# Side-chain replacements in an antibody against isomaltosyltransferase

The starting design was an antibody Fv, modelled against loops and neighbouring strands of isomaltosyltransferase (CtsY) from Sporosarcina globispora. Every structure and verdict here came from computation, not measurement.

Target sequence: VEYEAEFGVQSGVSTNTNHAGYTGTGFVDGFETLGDNVAFDVSVKAAGTYTMKVRYSSGAGNGSRAIYVNNTKVTDLALPQTTSWDTWGTATFSVSLSTGLNTVKVSYDGTSSLGINFDNIAIV

Starting design: VH: QVQLQESGPGLVKPSETLSLTCTVSGFSITSYYVHWVRQAPGKGLEWLGVIWTSGRTDYNTPFTSRLTISVDTSKNQFSLKLSSVTAADTAVYYCAREWYGYSYGPFDYWGQGTLVTVSS VL: EIVLTQSPDFQSVTPKEKVTITCRASQSIGSDLHWYQQKPDQSPKLLIKRASQSISGIPSRFSGSGSGTDFTLTINSLEAEDAATYYCHQSYSRPLTFGQGTKLEIK

Co-folded model of the target and the binder:
Amino acid sequence: VEYEAEFGVQSGVSTNTNHAGYTGTGFVDGFETLGDNVAFDVSVKAAGTYTMKVRYSSGAGNGSRAIYVNNTKVTDLALPQTTSWDTWGTATFSVSLSTGLNTVKVSYDGTSSLGINFDNIAIV
Amino acid sequence: QVQLQESGPGLVKPSETLSLTCTVSGFSITSYYVHWVRQAPGKGLEWLGVIWTSGRTDYNTPFTSRLTISVDTSKNQFSLKLSSVTAADTAVYYCAREWYGYSYGPFDYWGQGTLVTVSS
Amino acid sequence: EIVLTQSPDFQSVTPKEKVTITCRASQSIGSDLHWYQQKPDQSPKLLIKRASQSISGIPSRFSGSGSGTDFTLTINSLEAEDAATYYCHQSYSRPLTFGQGTKLEIK
Repeated sequence: VEYEAEFGVQSGVSTNTNHAGYTGTGFVDGFETLGDNVAFDVSVKAAGTYTMKVRYSSGAGNGSRAIYVNNTKVTDLALPQTTSWDTWGTATFSVSLSTGLNTVKVSYDGTSSLGINFDNIAIV
Repeated sequence: QVQLQESGPGLVKPSETLSLTCTVSGFSITSYYVHWVRQAPGKGLEWLGVIWTSGRTDYNTPFTSRLTISVDTSKNQFSLKLSSVTAADTAVYYCAREWYGYSYGPFDYWGQGTLVTVSS
Repeated sequence: EIVLTQSPDFQSVTPKEKVTITCRASQSIGSDLHWYQQKPDQSPKLLIKRASQSISGIPSRFSGSGSGTDFTLTINSLEAEDAATYYCHQSYSRPLTFGQGTKLEIK
């Protein structure tokens, strides 16, 4: 299941379209202040380990974003440099989710780095 | 305090290489992107290029064969070299810092600019 | 390349008047349009980012509006120190480009 960043609950960030190759209607940029984030309501039928895929662009260098599940930080996700701002990468990690509704956030916090363009997440 | 300051020779002969430095302070050069912009006397602003924190560069198309932008992190200095100059390259040259968090964004801090005259 | 066309090129203005400067983009650039002030022999200074967002330390008489192709910078009550050249700037796509400038002079 894919969740488009521009349809998540945005805090301190905004939707933009100034780079080609995004899915849906745009991507999110403007991670400029600590706490800026996009949140998603992710519902699963069974508690367990799922694969989370983050589609992003990081044309300036190696970036990172914090991932929160139910207000608990679960990782600092590395977002390796993409070849340009018009190319998109996918970062993948394992996430533990509870049965039913989970709030998943992609956040800029004190351990995060660089501006990045955030396109979507997928839970598999 | 964020500061950027351009320096270099004010006079360059035609066909030679224009070489400038931009010394910065008050911010992390590994987190912010520095652009070069020039302004011919009495004219508007022309974007030359940017160096990203990784060292990768993007140049305005007419300059791709003549322009080199680089950084020396140990000196907090950015450099611009423009080869094979002509009188058309006479301008005030600025370095400018891009606003954090965007991929391309506005320039929040600029150096004072340095005039380079190309004259035989 | 995205061309930004400002209007007017030049305007002679009286203090305390409302001044409007426009910038038209040759294609839609969303809100990726910024405004700068440049006084004689000085570097540009950022006034407004992303069409309408204010900048800390910039007087509130400066405001911006617009999206897509048509953008406006407004100075609600002109001060004598506002005599300068004003530039719009797009960061939507490479190459980054500036408008040709609008020079304001005090009558």

Numbering runs sequentially along each chain. Antibody residues carry VH or VL, and unprefixed residues belong to the target.

CDR-H3 sat at the heart of the interface, with VH Trp99, VH Tyr100 and VH Tyr102 gathered around Glu32, and VH Ser103 against His19 and Trp85. CDR-H2 hydrogen-bonded to the backbone of Gly59 and Ala60. The light chain met Ser14, Asn16, Thr17 and Asn18. Each candidate was compared with its parent, the best design up to that point.

1. VH Ser103Asp/VL Asp32Asn scored far below the parent. VH Ser103 had hydrogen-bonded to His19 and Asn117 and rested against Trp85, while VL Asp32 had bonded to Asn16. The candidate could not be placed reliably, so its contacts were unknown. A carboxylate may have been hard to accommodate beside Trp85, although that replacement was not tested alone.

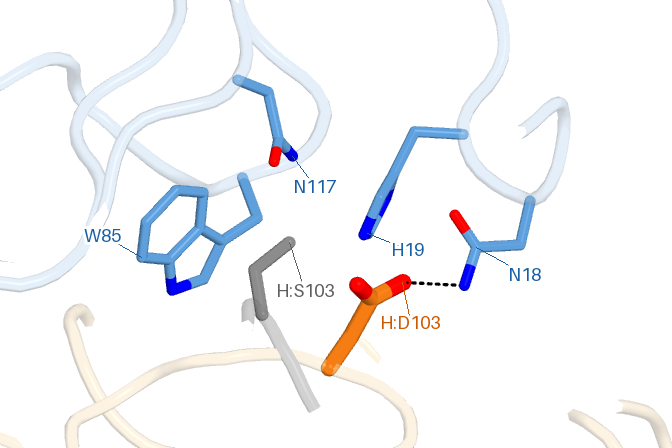
VH Ser103Asp is shown with the old side chain in gray, the new one in orange, and target residues Asn18, His19, Trp85 and Asn117 in blue. Throughout, dashed lines are the polar contacts of just the one model drawn; some don't hold up in repeat predictions, and the text doesn't count them.

2. VL Gly30Lys/VL Asp32Asn was predicted to be very harmful. VL Gly30 had made no lasting contact, VL Asp32 had bonded to Asn16, and no trustworthy arrangement emerged for the new pair. Glycine permits backbone shapes that lysine resists, so CDR-L1 may have been distorted.

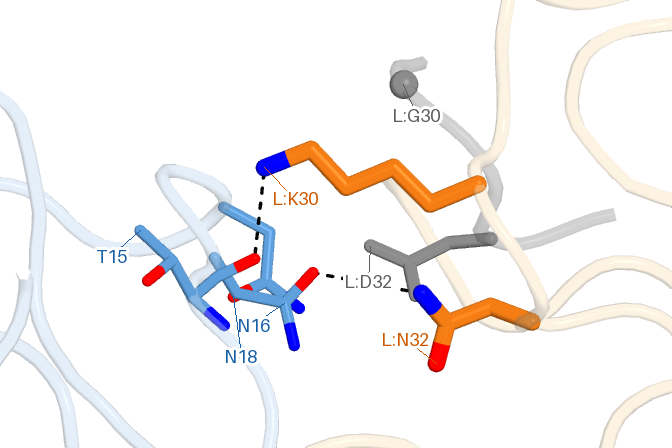
VL Gly30Lys/VL Asp32Asn is shown beside Thr15, Asn16 and Asn18.

3. VH Glu98Gln/VH Ser103Ala/VL Asp32Asn scored about level with the parent and was not kept. VH Ala103 lay against His19 and Trp85 without the serine's hydrogen bonds, VL Asn32 still bonded to Asn16, and VH position 98 had no steady contact either way. Elsewhere, VL Tyr92 gained a backbone bond to Asn18, while losses included the bond from VL Arg50 to Ser14. Being small and neutral seemed to matter more at VH position 103 than carrying a hydroxyl.

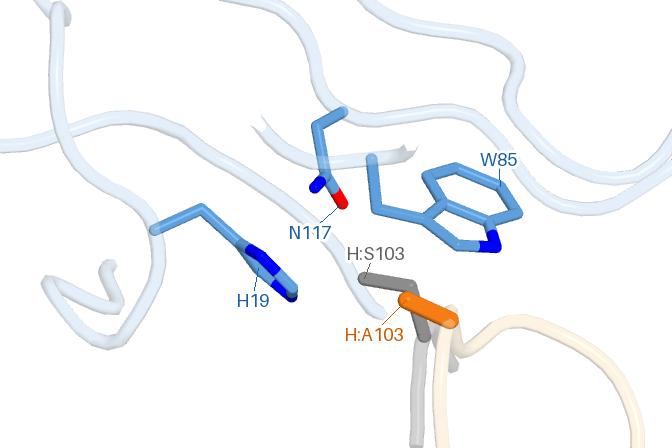
VH Ser103Ala is shown with His19, Trp85 and Asn117.

4. VH Arg56Gln/VL Asp32Asn was predicted to be helpful and became the parent. VH position 56 exchanged a hydrogen bond to the Gly59 backbone for one to Gln81. VL Asn32 kept the Asn16 bond and also leaned on Asn18. The VH Tyr104 backbone gained a bond to Asn18, while VL Tyr92 lost its bond to Thr17. Neutral amides plausibly suited these amide partners, but neither replacement could be credited alone.

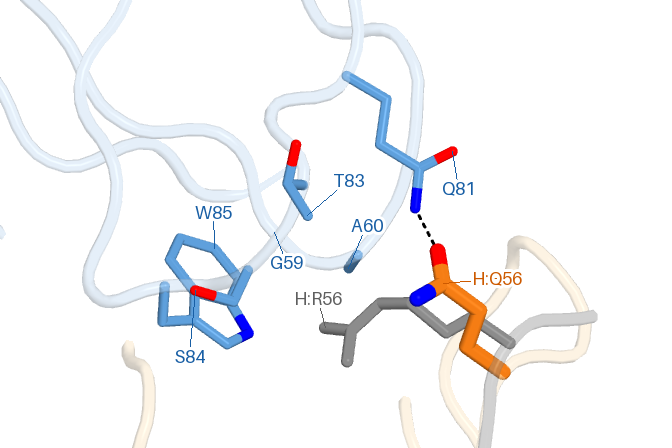
VH Arg56Gln is shown among Gly59, Ala60, Gln81, Thr83, Ser84 and Trp85.

5. With VH Thr53Ile/VH Tyr104Asn/VL Asn32Gln, the candidate scored far below the parent. VH Thr53 had bonded to the Ala60 backbone, VH Tyr104 had lain against His19, and VL Asn32 had engaged Asn16 and Asn18. The replacements removed a hydroxyl, removed a ring and lengthened an amide. Any of these could have mattered, and the complex was too uncertain to say which.

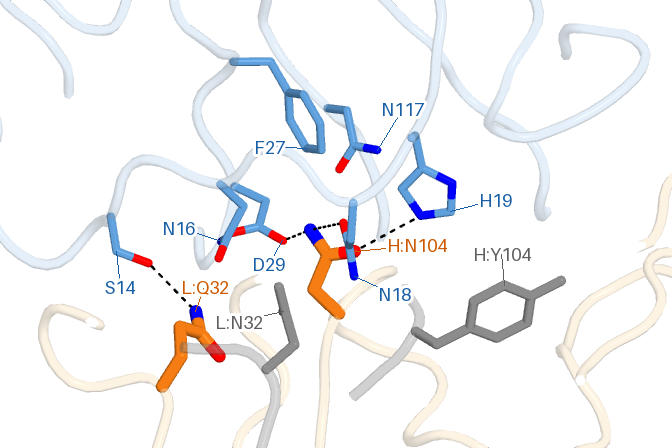
VH Tyr104Asn/VL Asn32Gln is shown with Ser14, Asn16, Asn18, His19, Phe27, Asp29 and Asn117.

6. VH Val34Met/VH Gln56Arg was predicted to be harmful, though with some doubt. VH Arg56 gave up the Gln81 bond to rest on Gly59 and bond to its backbone. Neither residue at VH position 34 steadily touched the target, so any cost of the longer methionine was presumably indirect.

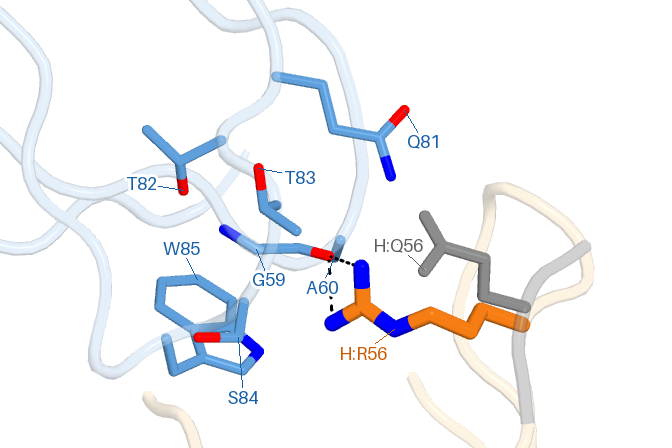
VH Gln56Arg is shown near Gly59, Ala60 and the stretch from Gln81 to Trp85.

7. VH Ser31His/VL Ser93Arg/VL Arg94Trp was predicted to be harmless, but no better, and the parent stayed. VH His31 settled against Leu114, which the serine had only grazed, and VL Tyr92 gained contact with Thr17. VL Arg94 had brushed Asp86, whereas neither new light-chain residue engaged the target steadily. The extra packing brought no net benefit.

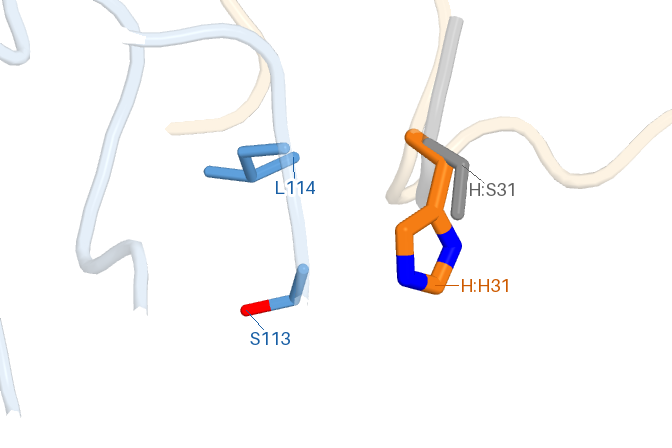
VH Ser31His is shown beside Ser113 and Leu114.

8. VH Ser54Thr/VH Glu98Gln/VL Asn32Asp/VL Ser93Arg scored above the parent, and all four replacements were carried forward. VH Thr54 kept the Gln81 bond and pressed against that residue, but lost the serine's bonds to Ala60. VL Asp32 held Asn16 but no longer leaned on Asn18, which VL Arg93 now brushed. VH Gln98 made no lasting contact. VL Tyr92 gained bonds to Thr17 and Asn18, while CDR-H3 lost backbone bonds to Asn18 and His19, and VL Arg50 lost a salt bridge to Asp29. These mixed changes singled out no cause.

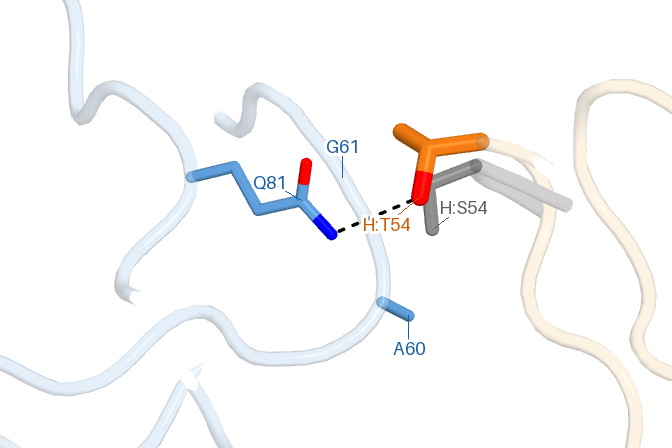
VH Ser54Thr is shown with Ala60, Gly61 and Gln81.

9. On its own, VL Asp32Arg was predicted to be very harmful. The arginine kept a bond to Asn16 and even added a salt bridge to Asp29. However, VH Trp99 and VH Tyr102 both lost their hydrogen bonds to Glu32, with the tryptophan instead lying against Phe31, Glu32 and Tyr108. The long side chain apparently won its ion pair at the cost of disturbing CDR-H3.

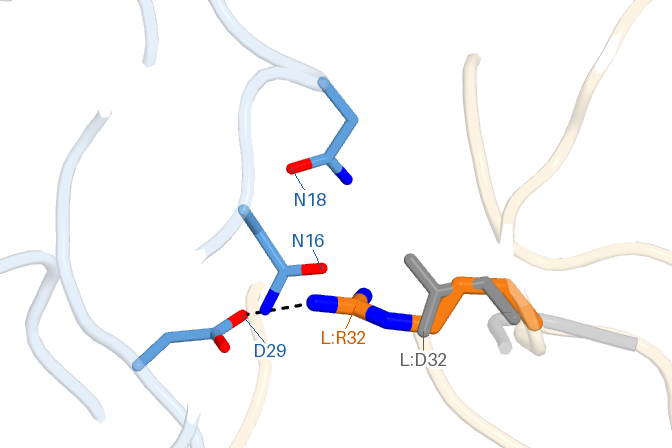
VL Asp32Arg is shown with Asn16, Asn18 and Asp29.

10. VH Gln56Arg alone scored about the same as the parent and was set aside. The glutamine's bonds to Gln81 and the Thr83 backbone gave way to a bond to the Gly59 backbone, and VL Tyr92 gained one to the Thr17 backbone. It looked like an even trade between two target loops.

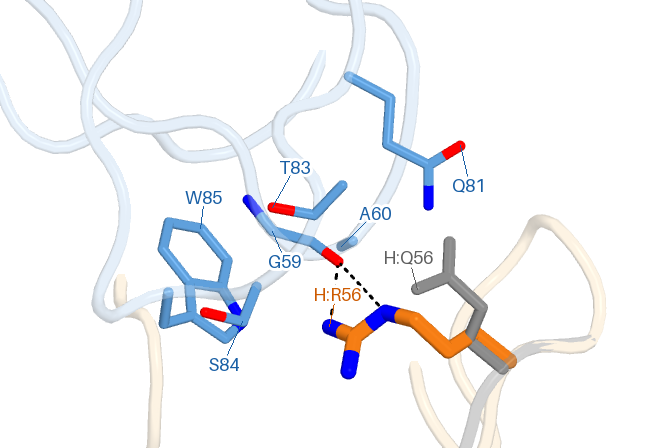
VH Gln56Arg is shown among Gly59, Ala60, Gln81, Thr83, Ser84 and Trp85.

11. VH Gln56Arg/VL Arg93Lys was predicted to be harmless, without displacing the parent. VH position 56 again switched from Gln81 and Thr83 to Gly59. VL Lys93 lacked the arginine's faint touch on Asn18, and VH Tyr104 came away from His19. Neither contact appeared essential here.

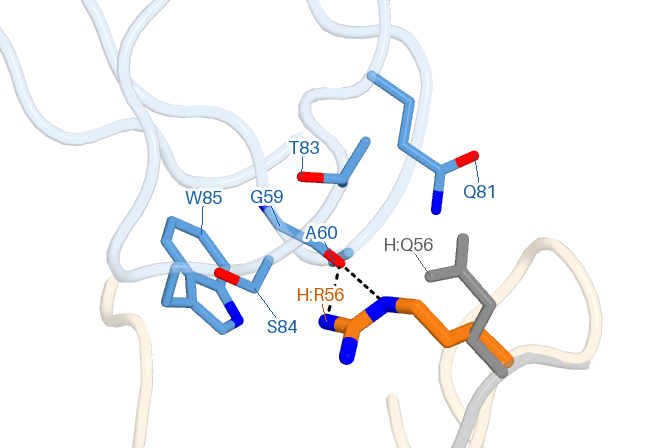
VH Gln56Arg is shown with Gly59, Ala60, Gln81, Thr83, Ser84 and Trp85.

12. VH Thr54Ser/VH Gln56Arg scored above the parent and took its place. VH Ser54 recovered its bonds to the Ala60 backbone while keeping the Gln81 bond. VH Arg56 returned to Gly59, and VL Tyr92 bonded to the Thr17 backbone. Because the arginine alone had made no difference in this parent, the gain pointed to the serine, at least in this pairing. Shedding threonine's methyl group may have let CDR-H2 approach the target backbone more closely.

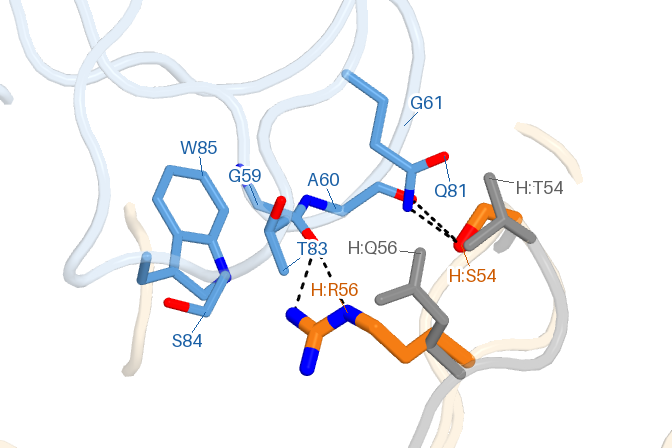
VH Thr54Ser/VH Gln56Arg is shown with Gly59, Ala60, Gly61, Gln81, Thr83, Ser84 and Trp85.

13. VL Tyr92Gln/VL Arg93Leu was predicted to be harmful. VL Gln92 preserved the contacts with Asn18 but lost both the packing and the hydrogen bond at Thr17. VL Leu93 only skimmed Asn18, replacing an arginine with no steady partner. The missing ring was a plausible cause, although a positive charge disappeared too.

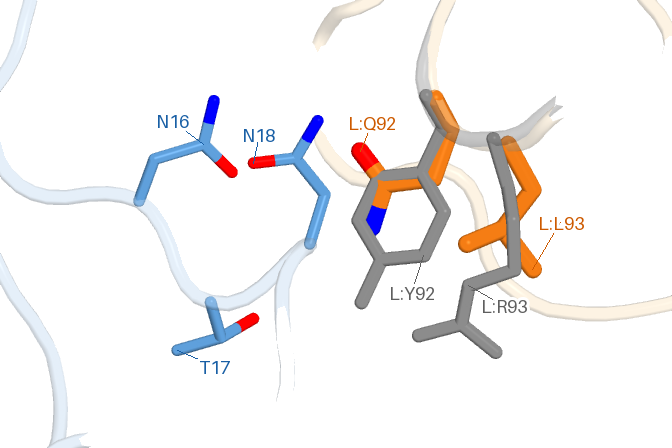
VL Tyr92Gln/VL Arg93Leu is shown beside Asn16, Thr17 and Asn18.

14. VL Lys49Trp/VL Tyr92Thr scored far below the parent. The framework residue VL Lys49 had formed a salt bridge with Glu32, and VL Tyr92 had spanned Thr17 and Asn18. Tryptophan could not supply that charge, and threonine was probably too short to cover that surface. No dependable placement emerged, and the two effects could not be separated.

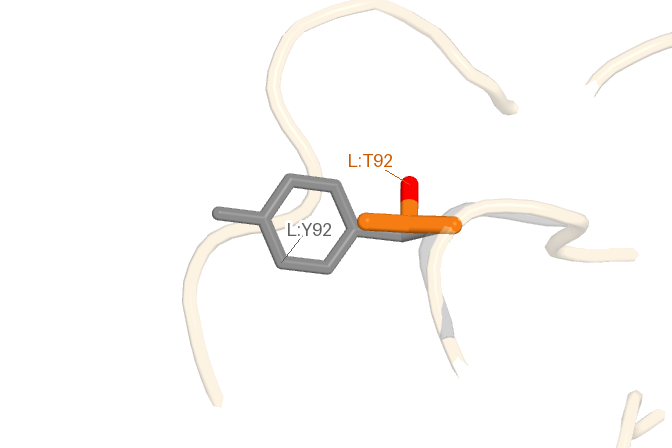
VL Tyr92Thr is shown with the parent laid onto the candidate's pose.

The best design overall was candidate 12: VH: QVQLQESGPGLVKPSETLSLTCTVSGFSITSYYVHWVRQAPGKGLEWLGVIWTSGRTDYNTPFTSRLTISVDTSKNQFSLKLSSVTAADTAVYYCARQWYGYSYGPFDYWGQGTLVTVSS VL: EIVLTQSPDFQSVTPKEKVTITCRASQSIGSDLHWYQQKPDQSPKLLIKRASQSISGIPSRFSGSGSGTDFTLTINSLEAEDAATYYCHQSYRRPLTFGQGTKLEIK

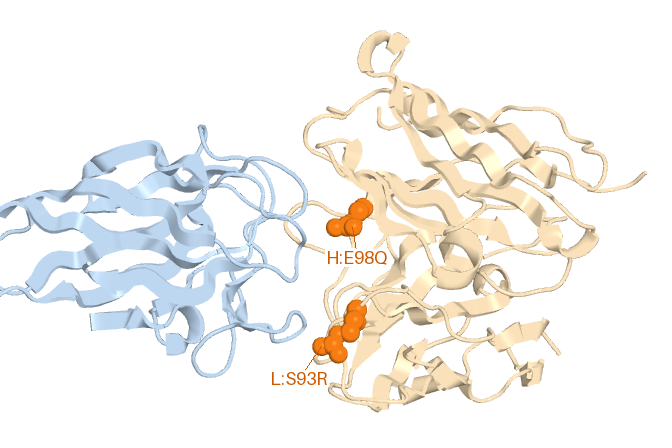
The whole final complex is shown with the target in pale blue, the antibody in pale orange, and side chains that differ from the start as orange spheres.

This design scored far above the start, with a confidently predicted interface. After the reversions, only VH Glu98Gln/VL Ser93Arg remained, and neither residue steadily touched the target, so their contacts did not explain the gain. Both made the antibody more positive, which may have suited a site containing Asp29 and Glu32. Yet neither was tested alone, and each had also appeared in a candidate that merely matched its parent.

The predictions favored an interface carried by aromatic VH Trp99, VH Tyr100 and VH Tyr102 around Glu32, with positive VL Lys49 alongside, although those three aromatics were never replaced. They favored small hydroxyl residues against Ala60, namely VH Thr53 and VH Ser54, and accepted arginine or glutamine at VH position 56. VH position 103 suited serine or alanine, VL position 32 a short aspartate or asparagine facing Asn16, and VL position 92 a tyrosine across Thr17 and Asn18. Glutamine at VH position 98 and arginine at VL position 93 were favored together.

The clearest thing to avoid was arginine at VL position 32, despite its salt bridge. On the weaker evidence of combined replacements, the predictions also argued against an acid at VH position 103, lysine at VL position 30, and giving up VH Thr53, VH Tyr104, VL Lys49 or VL Tyr92.